The starting design was an antibody Fv directed at a bacterial molybdopterin synthase sulfur carrier subunit. Its heavy chain lay across a largely hydrophobic patch of the target, with the light chain against a neighbouring polar stretch. None of the binders described here was made or assayed, so all structures and binding effects are predictions.

Target sequence: MLTVTIRYFAALRESRGRDHETLEVAEGTTAKALYATLFPPGPLGALPVAYAINLTYVSGDTALSDGDELAFIPPVGGG

Starting design, numbered sequentially along each chain: VH: QVQLVQSGAELKKPGASVKLSCKASGYTFTEYEMSWVKQATGQGLEWIGEILVAFDVAYYNEKFKGRATLTADKSTSTAYMELRSLRSEDSAVYFCARDEDDGSLDIWGTGTTVTVSS VL: DIQMTQSPSSLSASVGDRVTITCKASDHIDNFLAWYQQKPGQAPRLLISGASTLQTGVPSRFSGSGTGKDYTLTISSLQPEDFATYYCQQNRADNFTFGGGTKVEIK

Co-folded model of the target and the binder:
Amino acid sequence: MLTVTIRYFAALRESRGRDHETLEVAEGTTAKALYATLFPPGPLGALPVAYAINLTYVSGDTALSDGDELAFIPPVGGG
Amino acid sequence: QVQLVQSGAELKKPGASVKLSCKASGYTFTEYEMSWVKQATGQGLEWIGEILVAFDVAYYNEKFKGRATLTADKSTSTAYMELRSLRSEDSAVYFCARDEDDGSLDIWGTGTTVTVSS
Amino acid sequence: DIQMTQSPSSLSASVGDRVTITCKASDHIDNFLAWYQQKPGQAPRLLISGASTLQTGVPSRFSGSGTGKDYTLTISSLQPEDFATYYCQQNRADNFTFGGGTKVEIK
Repeated sequence: MLTVTIRYFAALRESRGRDHETLEVAEGTTAKALYATLFPPGPLGALPVAYAINLTYVSGDTALSDGDELAFIPPVGGG
Repeated sequence: QVQLVQSGAELKKPGASVKLSCKASGYTFTEYEMSWVKQATGQGLEWIGEILVAFDVAYYNEKFKGRATLTADKSTSTAYMELRSLRSEDSAVYFCARDEDDGSLDIWGTGTTVTVSS
Repeated sequence: DIQMTQSPSSLSASVGDRVTITCKASDHIDNFLAWYQQKPGQAPRLLISGASTLQTGVPSRFSGSGTGKDYTLTISSLQPEDFATYYCQQNRADNFTFGGGTKVEIK
């Protein structure tokens, strides 16, 4: 199990009711897979979010490492 | 010592633009978001928006969308707010303020006064 | 947007009085509430975050409480340096709205 900290912004923060949380995830979990677990199919799950690990943009297919800080960055309004 | 140093007062005519600066020191600039807050004379506080400095992404109060632009320069640890198409209602003090992890604004700049008059 | 209704808009009190200021949110904000103090000609100062967490360096006579939509700032024994305007702010949802402010004047 890996320990990761997730940062939420905008509508994602509103939906989760918090601006961050620490979760344990299986080894091999990708940023995109974790997003789909936290935001199942629906308006939020369909958002074209960007992913960042430790303040650096990454592809959603990037596997997480222990101690990572993962940010889900929703699209800016109108964009 | 954490500080936010804001640029000096601005006198503008209606229809002009203004770009305000907020230089951060004493902390790692990319680890925090930066908010901008308006306070018109004799009025309360109004949140304009925030910039996610590390990601160069900004979110805005709908009231200011289309007129305000938040940017940051990581190399100088400086946040900027540009406000276009100025009106007399934009006369105010504008603060930058650092967002803590819980969304509260823990460190504030001293404010920049913008006066819009014909 | 979540509207913040702050009351009273102003009050006068004597040194030593207990002062209570309230903020009511138009929707549940789950303790995502901050209180600020602002003196004339100065920037606001964060007093309380998370509805009840006292910031470092803020005197213990300040306290915050509340849940859901209803929040309170209390000054247990008003001091001369507490003459200021106080604002609440919700940071639960976008457009992190402020209350209208409460001006506290010393009699």

CDR-H2 dominated the interface. Heavy-chain Phe55 rested among the target's Phe9, Ala52, Leu55, Tyr57, Ala71 and Ile73, while heavy-chain Tyr59 touched the target's Ala10, Pro74 and Val76 and hydrogen-bonded to the Pro74 backbone. In CDR-H1, Glu33 formed a salt bridge with target Arg7. The light chain met the target's Arg13, Glu14, Gly17 and Arg18.

The first mutant combined heavy-chain Glu50Asp and Asp101Lys, and its predicted affinity fell sharply from that of the starting design. Heavy-chain Glu50 had made no steady contact, and Asp101 had only grazed the target's Arg7, Asp19 and His20. The mutant could not be placed reliably on the target. Shortening one acid and reversing the charge of another may have upset the local electrostatics, but the two effects could not be separated.

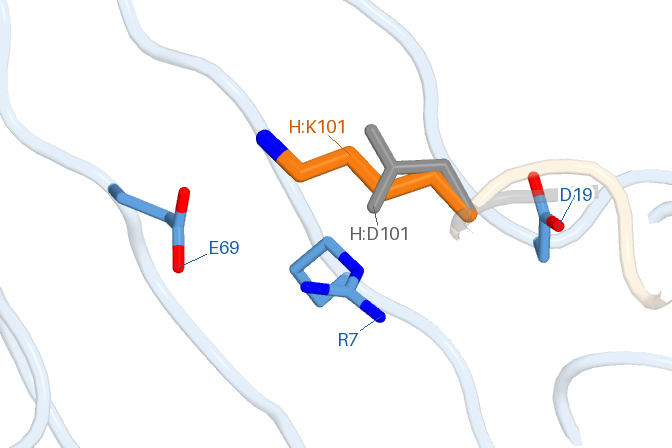
Heavy-chain Asp101Lys laid onto the earlier pose near target Arg7, Asp19 and Glu69, with the old side chain gray, the new one orange and target residues blue. The close-ups each come from a single predicted structure, whose polar contacts are dashed; the discussion ignores those that don't recur across predictions.

Heavy-chain Ala58Leu was predicted to be a weaker binder than the starting design. Alanine and leucine alike merely brushed target Val76. Although the light chain gained contacts, heavy-chain Tyr59 lost its hold on target Pro74, and heavy-chain Glu33 no longer touched target Phe9. The added bulk may have displaced its neighbours.

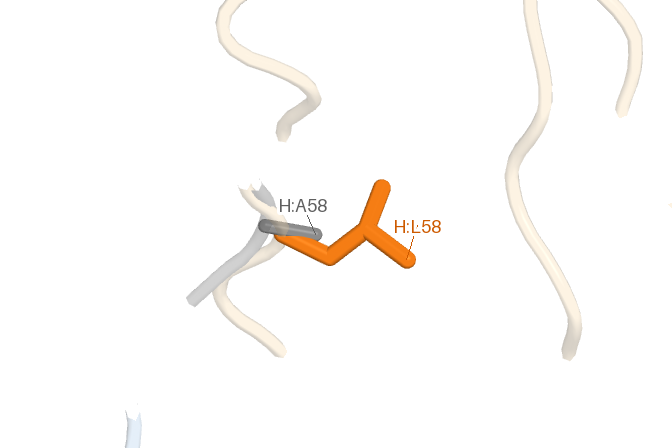
Heavy-chain Ala58Leu, with no target residue close enough to be drawn.

Heavy-chain Leu52Val, also in CDR-H2, disfavored binding in the prediction. Leucine had lain against target Phe9, whereas valine left the binder without a convincing pose. The shorter, β-branched side chain probably fitted that aromatic ring less well.

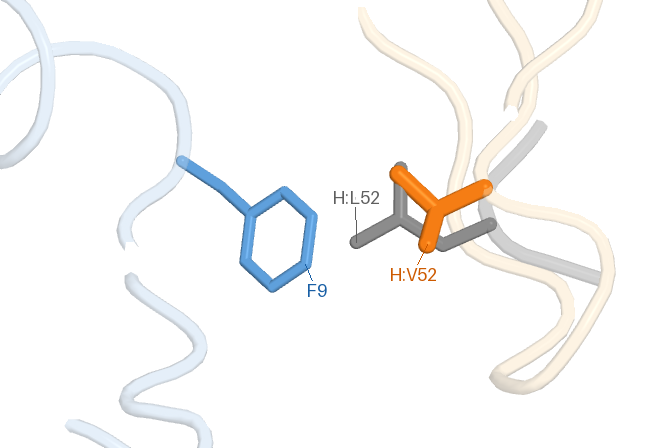
Heavy-chain Leu52Val beside target Phe9.

For predicted binding, heavy-chain Glu33Trp was highly detrimental. Glutamate had both paired with target Arg7 and touched target Phe9, and no dependable pose emerged without it. Tryptophan cannot form a salt bridge, and its large ring may also have crowded the site.

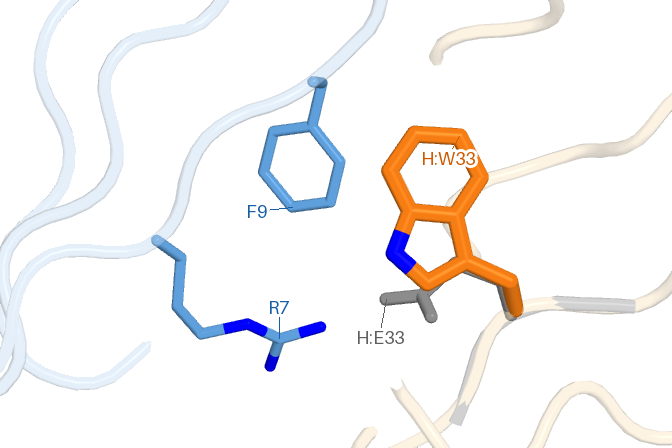
Heavy-chain Glu33Trp laid onto the earlier pose beside target Arg7 and Phe9.

If tested, heavy-chain Leu52Met would be expected to come out behind the starting design. Methionine kept the contact with target Phe9 and also reached target Ile73, so the contacts did not explain the loss. Together with the valine result, this suggested that the shape of leucine mattered beyond its hydrophobicity.

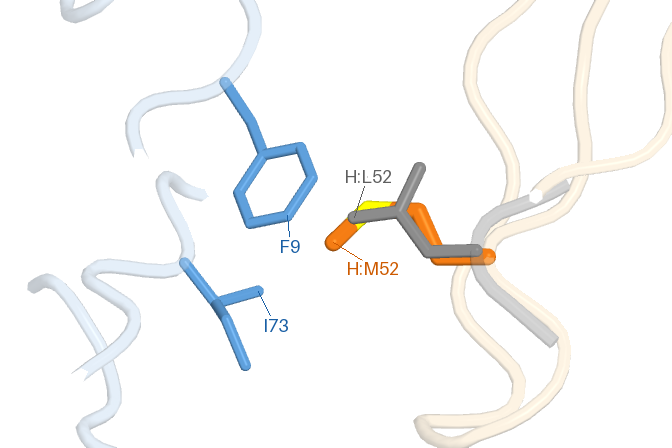
Heavy-chain Leu52Met with target Phe9 and Ile73.

Modelling placed heavy-chain Thr30Ile above the starting design. Threonine in this CDR-H1 position had scarcely reached target Leu55, whereas isoleucine packed against it. Replacing a hydroxyl with a hydrocarbon group presumably extended the nonpolar contact at the edge of the patch. The mutation was kept, and this became the best design so far.

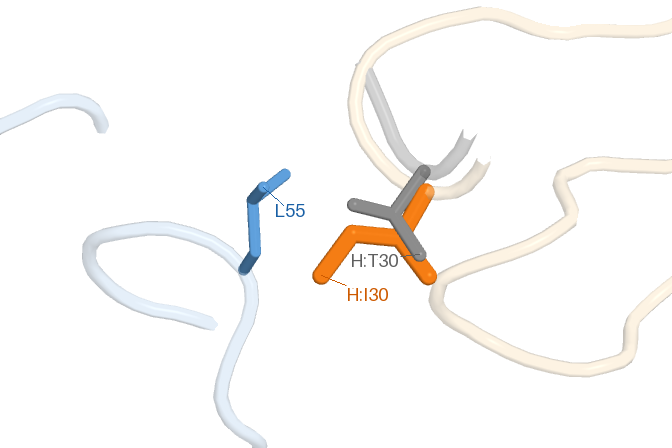
Heavy-chain Thr30Ile next to target Leu55.

With that design as reference, predicted affinity dropped steeply following heavy-chain Tyr59Thr. Tyrosine had covered the target's Ala10 and Pro74 and hydrogen-bonded to the Pro74 backbone; the mutant had no reliable pose. Threonine also carries a hydroxyl, but probably on too short a side chain to do either job.

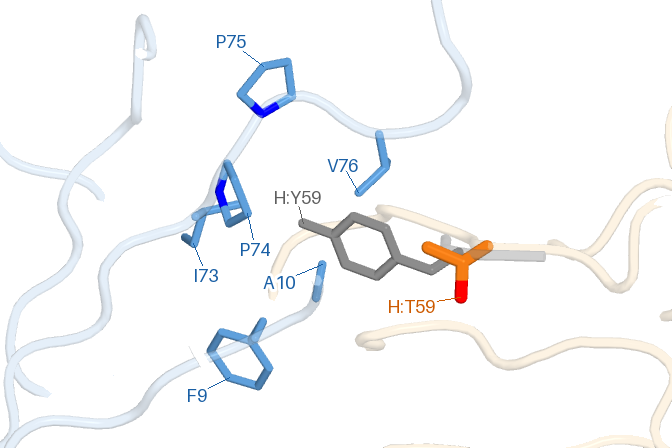
Heavy-chain Tyr59Thr with target Phe9, Ala10 and Ile73 through Val76.

The mutant with light-chain Phe32Asn and Phe96Asp was predicted to bind about as well as the best design so far. Asparagine gave up the packing of Phe32 against the target's Gly17 and Arg18, while aspartate turned a packing contact with target Arg13 into a salt bridge. Nearby light-chain residues gained backbone hydrogen bonds to that arginine but lost packing on target Glu14. Gains and losses apparently balanced, and neither mutation was kept.

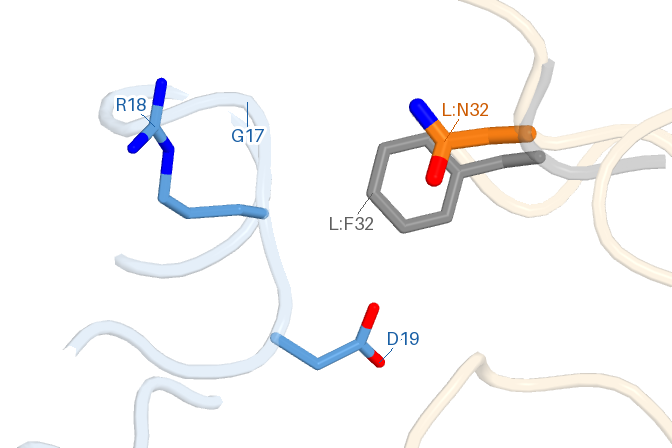
Light-chain Phe32Asn near target Gly17, Arg18 and Asp19.

Heavy-chain Leu52Tyr and Phe55Tyr together disfavored modelled binding. Both tyrosines kept the contacts of the residues they replaced. Elsewhere, heavy-chain Glu33 came away from target Phe9, and target Arg13 exchanged its salt bridges to heavy-chain Glu50 and light-chain Asp94 for hydrogen bonds to the light-chain backbone. A poor fit at position 52 would agree with the earlier substitutions there, but this pair could not establish it.

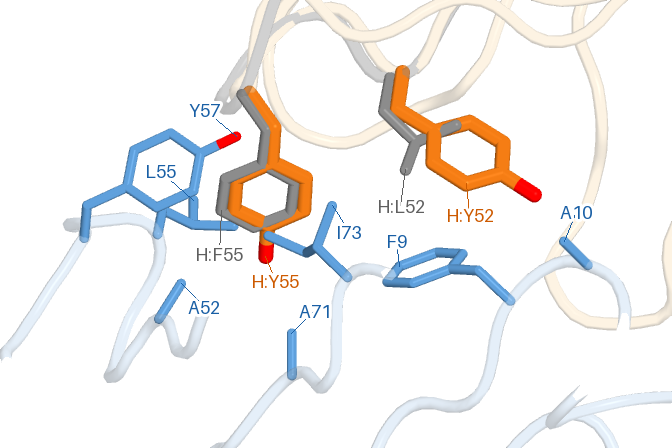
Heavy-chain Leu52Tyr and Phe55Tyr among target Phe9, Ala52, Leu55, Tyr57, Ala71 and Ile73.

In the computed complex, heavy-chain Phe55Met with light-chain Phe32Asp was detrimental to binding. Methionine still touched the target's Ala52, Leu55 and Tyr57 but lost Phe9, Ala71 and Ile73, suggesting that a flexible chain covered the patch less fully than a ring. Aspartate only skimmed the target's Gly17 and Arg18, where phenylalanine had packed. Either mutation could have contributed.

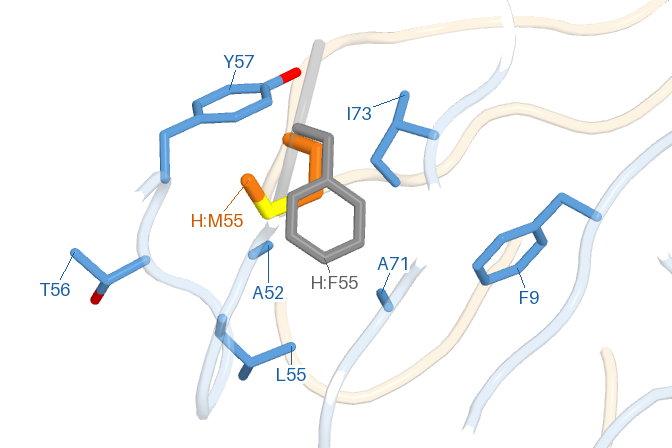
Heavy-chain Phe55Met with target Phe9, Ala52, Leu55, Tyr57, Ala71 and Ile73.

Heavy-chain Tyr59Val would be expected to fall far behind the best design so far. Like threonine, valine gave no trustworthy pose. It lacked both the ring that had met the target's Ala10 and Pro74 and the hydroxyl, so a small hydrophobic residue seemed no better a substitute than a small polar one.

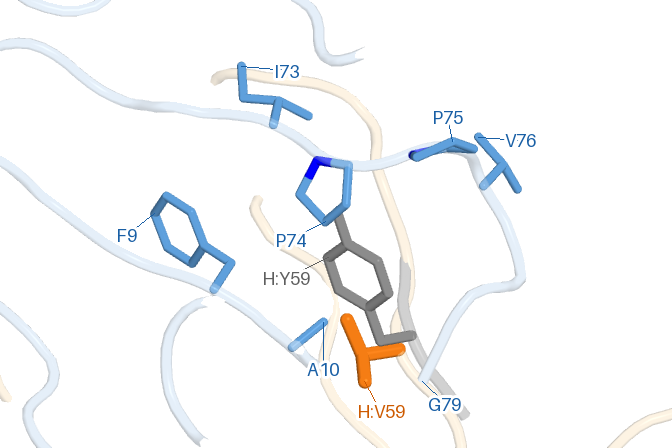
Heavy-chain Tyr59Val with target Phe9, Ala10 and Ile73 through Val76.

The prediction for heavy-chain Ala54Val with light-chain Phe32Lys placed the pair below the best design so far. Valine touched target Leu55 as alanine had, but heavy-chain Ile30 lost that same leucine and heavy-chain Phe55 lost target Phe9, possibly through crowding. Lysine lost target Gly17 and lay against the like-charged target Arg18. The decline could not be assigned to either mutation alone.

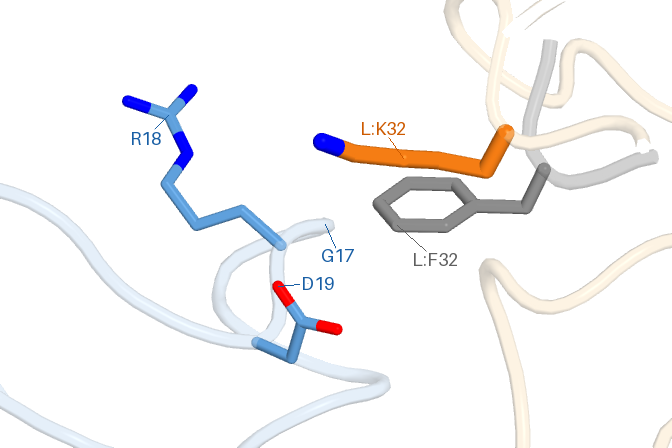
Light-chain Phe32Lys near target Gly17, Arg18 and Asp19.

Predicted affinity increased following heavy-chain Glu31Lys. Both side chains made only glancing contact with target Leu55, and at a distance target Arg13 again traded its salt bridges for light-chain backbone hydrogen bonds. That exchange had also occurred in a weaker mutant, so the contacts offered no clear explanation. A positive charge may simply have suited this acidic target better. Lys31 joined Ile30 in the best design so far.

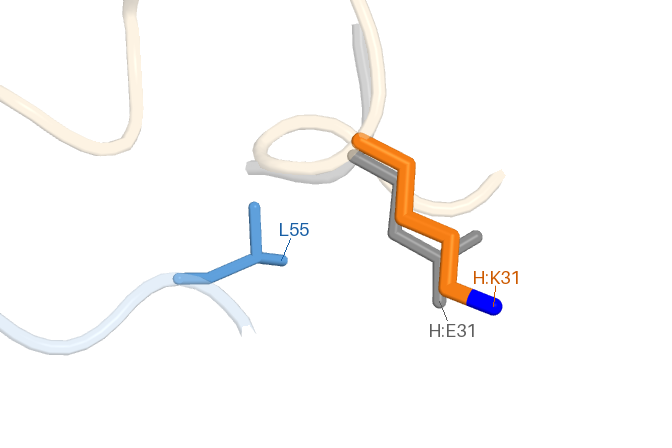
Heavy-chain Glu31Lys near target Leu55.

As a variant of that design, heavy-chain Phe55Tyr with Gly103Leu was predicted to be a stronger binder. Tyrosine preserved the phenylalanine's contacts, including the backbone hydrogen bond to target Tyr57. In CDR-H3, leucine packed against target Arg13, which glycine had hardly touched. This new contact plausibly helped, even though heavy-chain Asp101 and Asp102 now lay near the like-charged target Asp19. Neither mutation was examined alone, and both were carried forward.

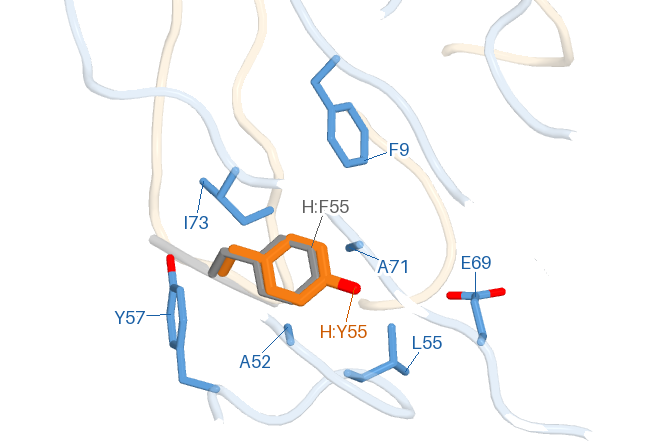
Heavy-chain Phe55Tyr among target Phe9, Ala52, Leu55, Tyr57, Glu69, Ala71 and Ile73.

Heavy-chain Tyr59Trp strongly disfavored predicted binding relative to the updated design. Tryptophan retained contact with the target's Ala10, Pro74 and Val76 and added Phe9, but lost the hydrogen bond to the Pro74 backbone. All three replacements at this position thus pointed to a need for a hydroxyl held at the reach of a tyrosine ring.

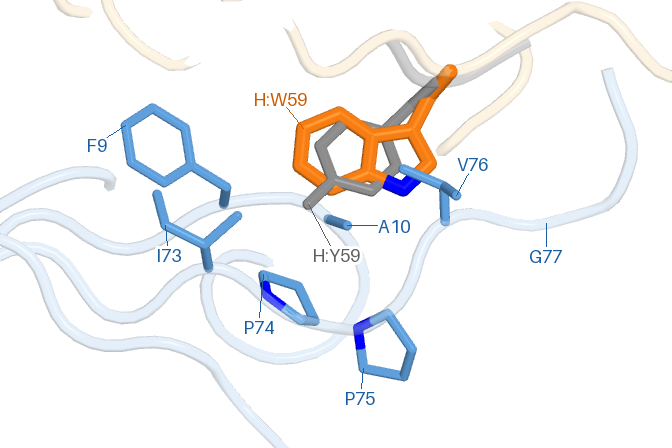
Heavy-chain Tyr59Trp with target Phe9, Ala10 and Ile73 through Gly77.

The best design overall carried heavy-chain Thr30Ile, Glu31Lys, Phe55Tyr and Gly103Leu, with the light chain unchanged. Its interface was modelled with confidence, and it was predicted to bind far better than the starting design.

Final design: VH: QVQLVQSGAELKKPGASVKLSCKASGYTFIKYEMSWVKQATGQGLEWIGEILVAYDVAYYNEKFKGRATLTADKSTSTAYMELRSLRSEDSAVYFCARDEDDLSLDIWGTGTTVTVSS VL: DIQMTQSPSSLSASVGDRVTITCKASDHIDNFLAWYQQKPGQAPRLLISGASTLQTGVPSRFSGSGTGKDYTLTISSLQPEDFATYYCQQNRADNFTFGGGTKVEIK

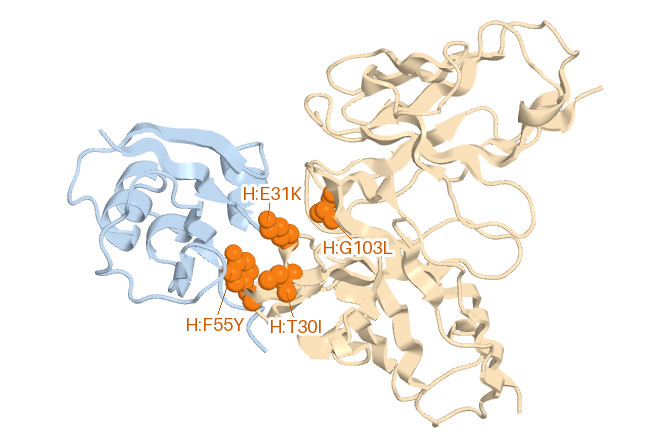
The final complex, with the target pale blue, the binder pale orange and side chains that differ from the start shown as orange spheres.

Against this target, the predictions favored a conserved heavy-chain core: Glu33 paired with target Arg7, Leu52 against target Phe9, an aromatic ring at position 55 over the hydrophobic patch, and Tyr59 hydrogen-bonded to the backbone of target Pro74. Around that core, they favored a hydrophobic residue at heavy-chain position 30 against target Leu55, lysine at 31 and, in combination with Tyr55, leucine at 103 against target Arg13. The light-chain edge tolerated one pair of polar substitutions without gain. The predictions argued against replacing heavy-chain Glu33, Leu52 or Tyr59, and against added bulk at heavy-chain position 58. Less certainly, because these came in pairs, they also disfavored changing heavy-chain Glu50, Ala54 or Asp101, or placing a charge at light-chain position 32.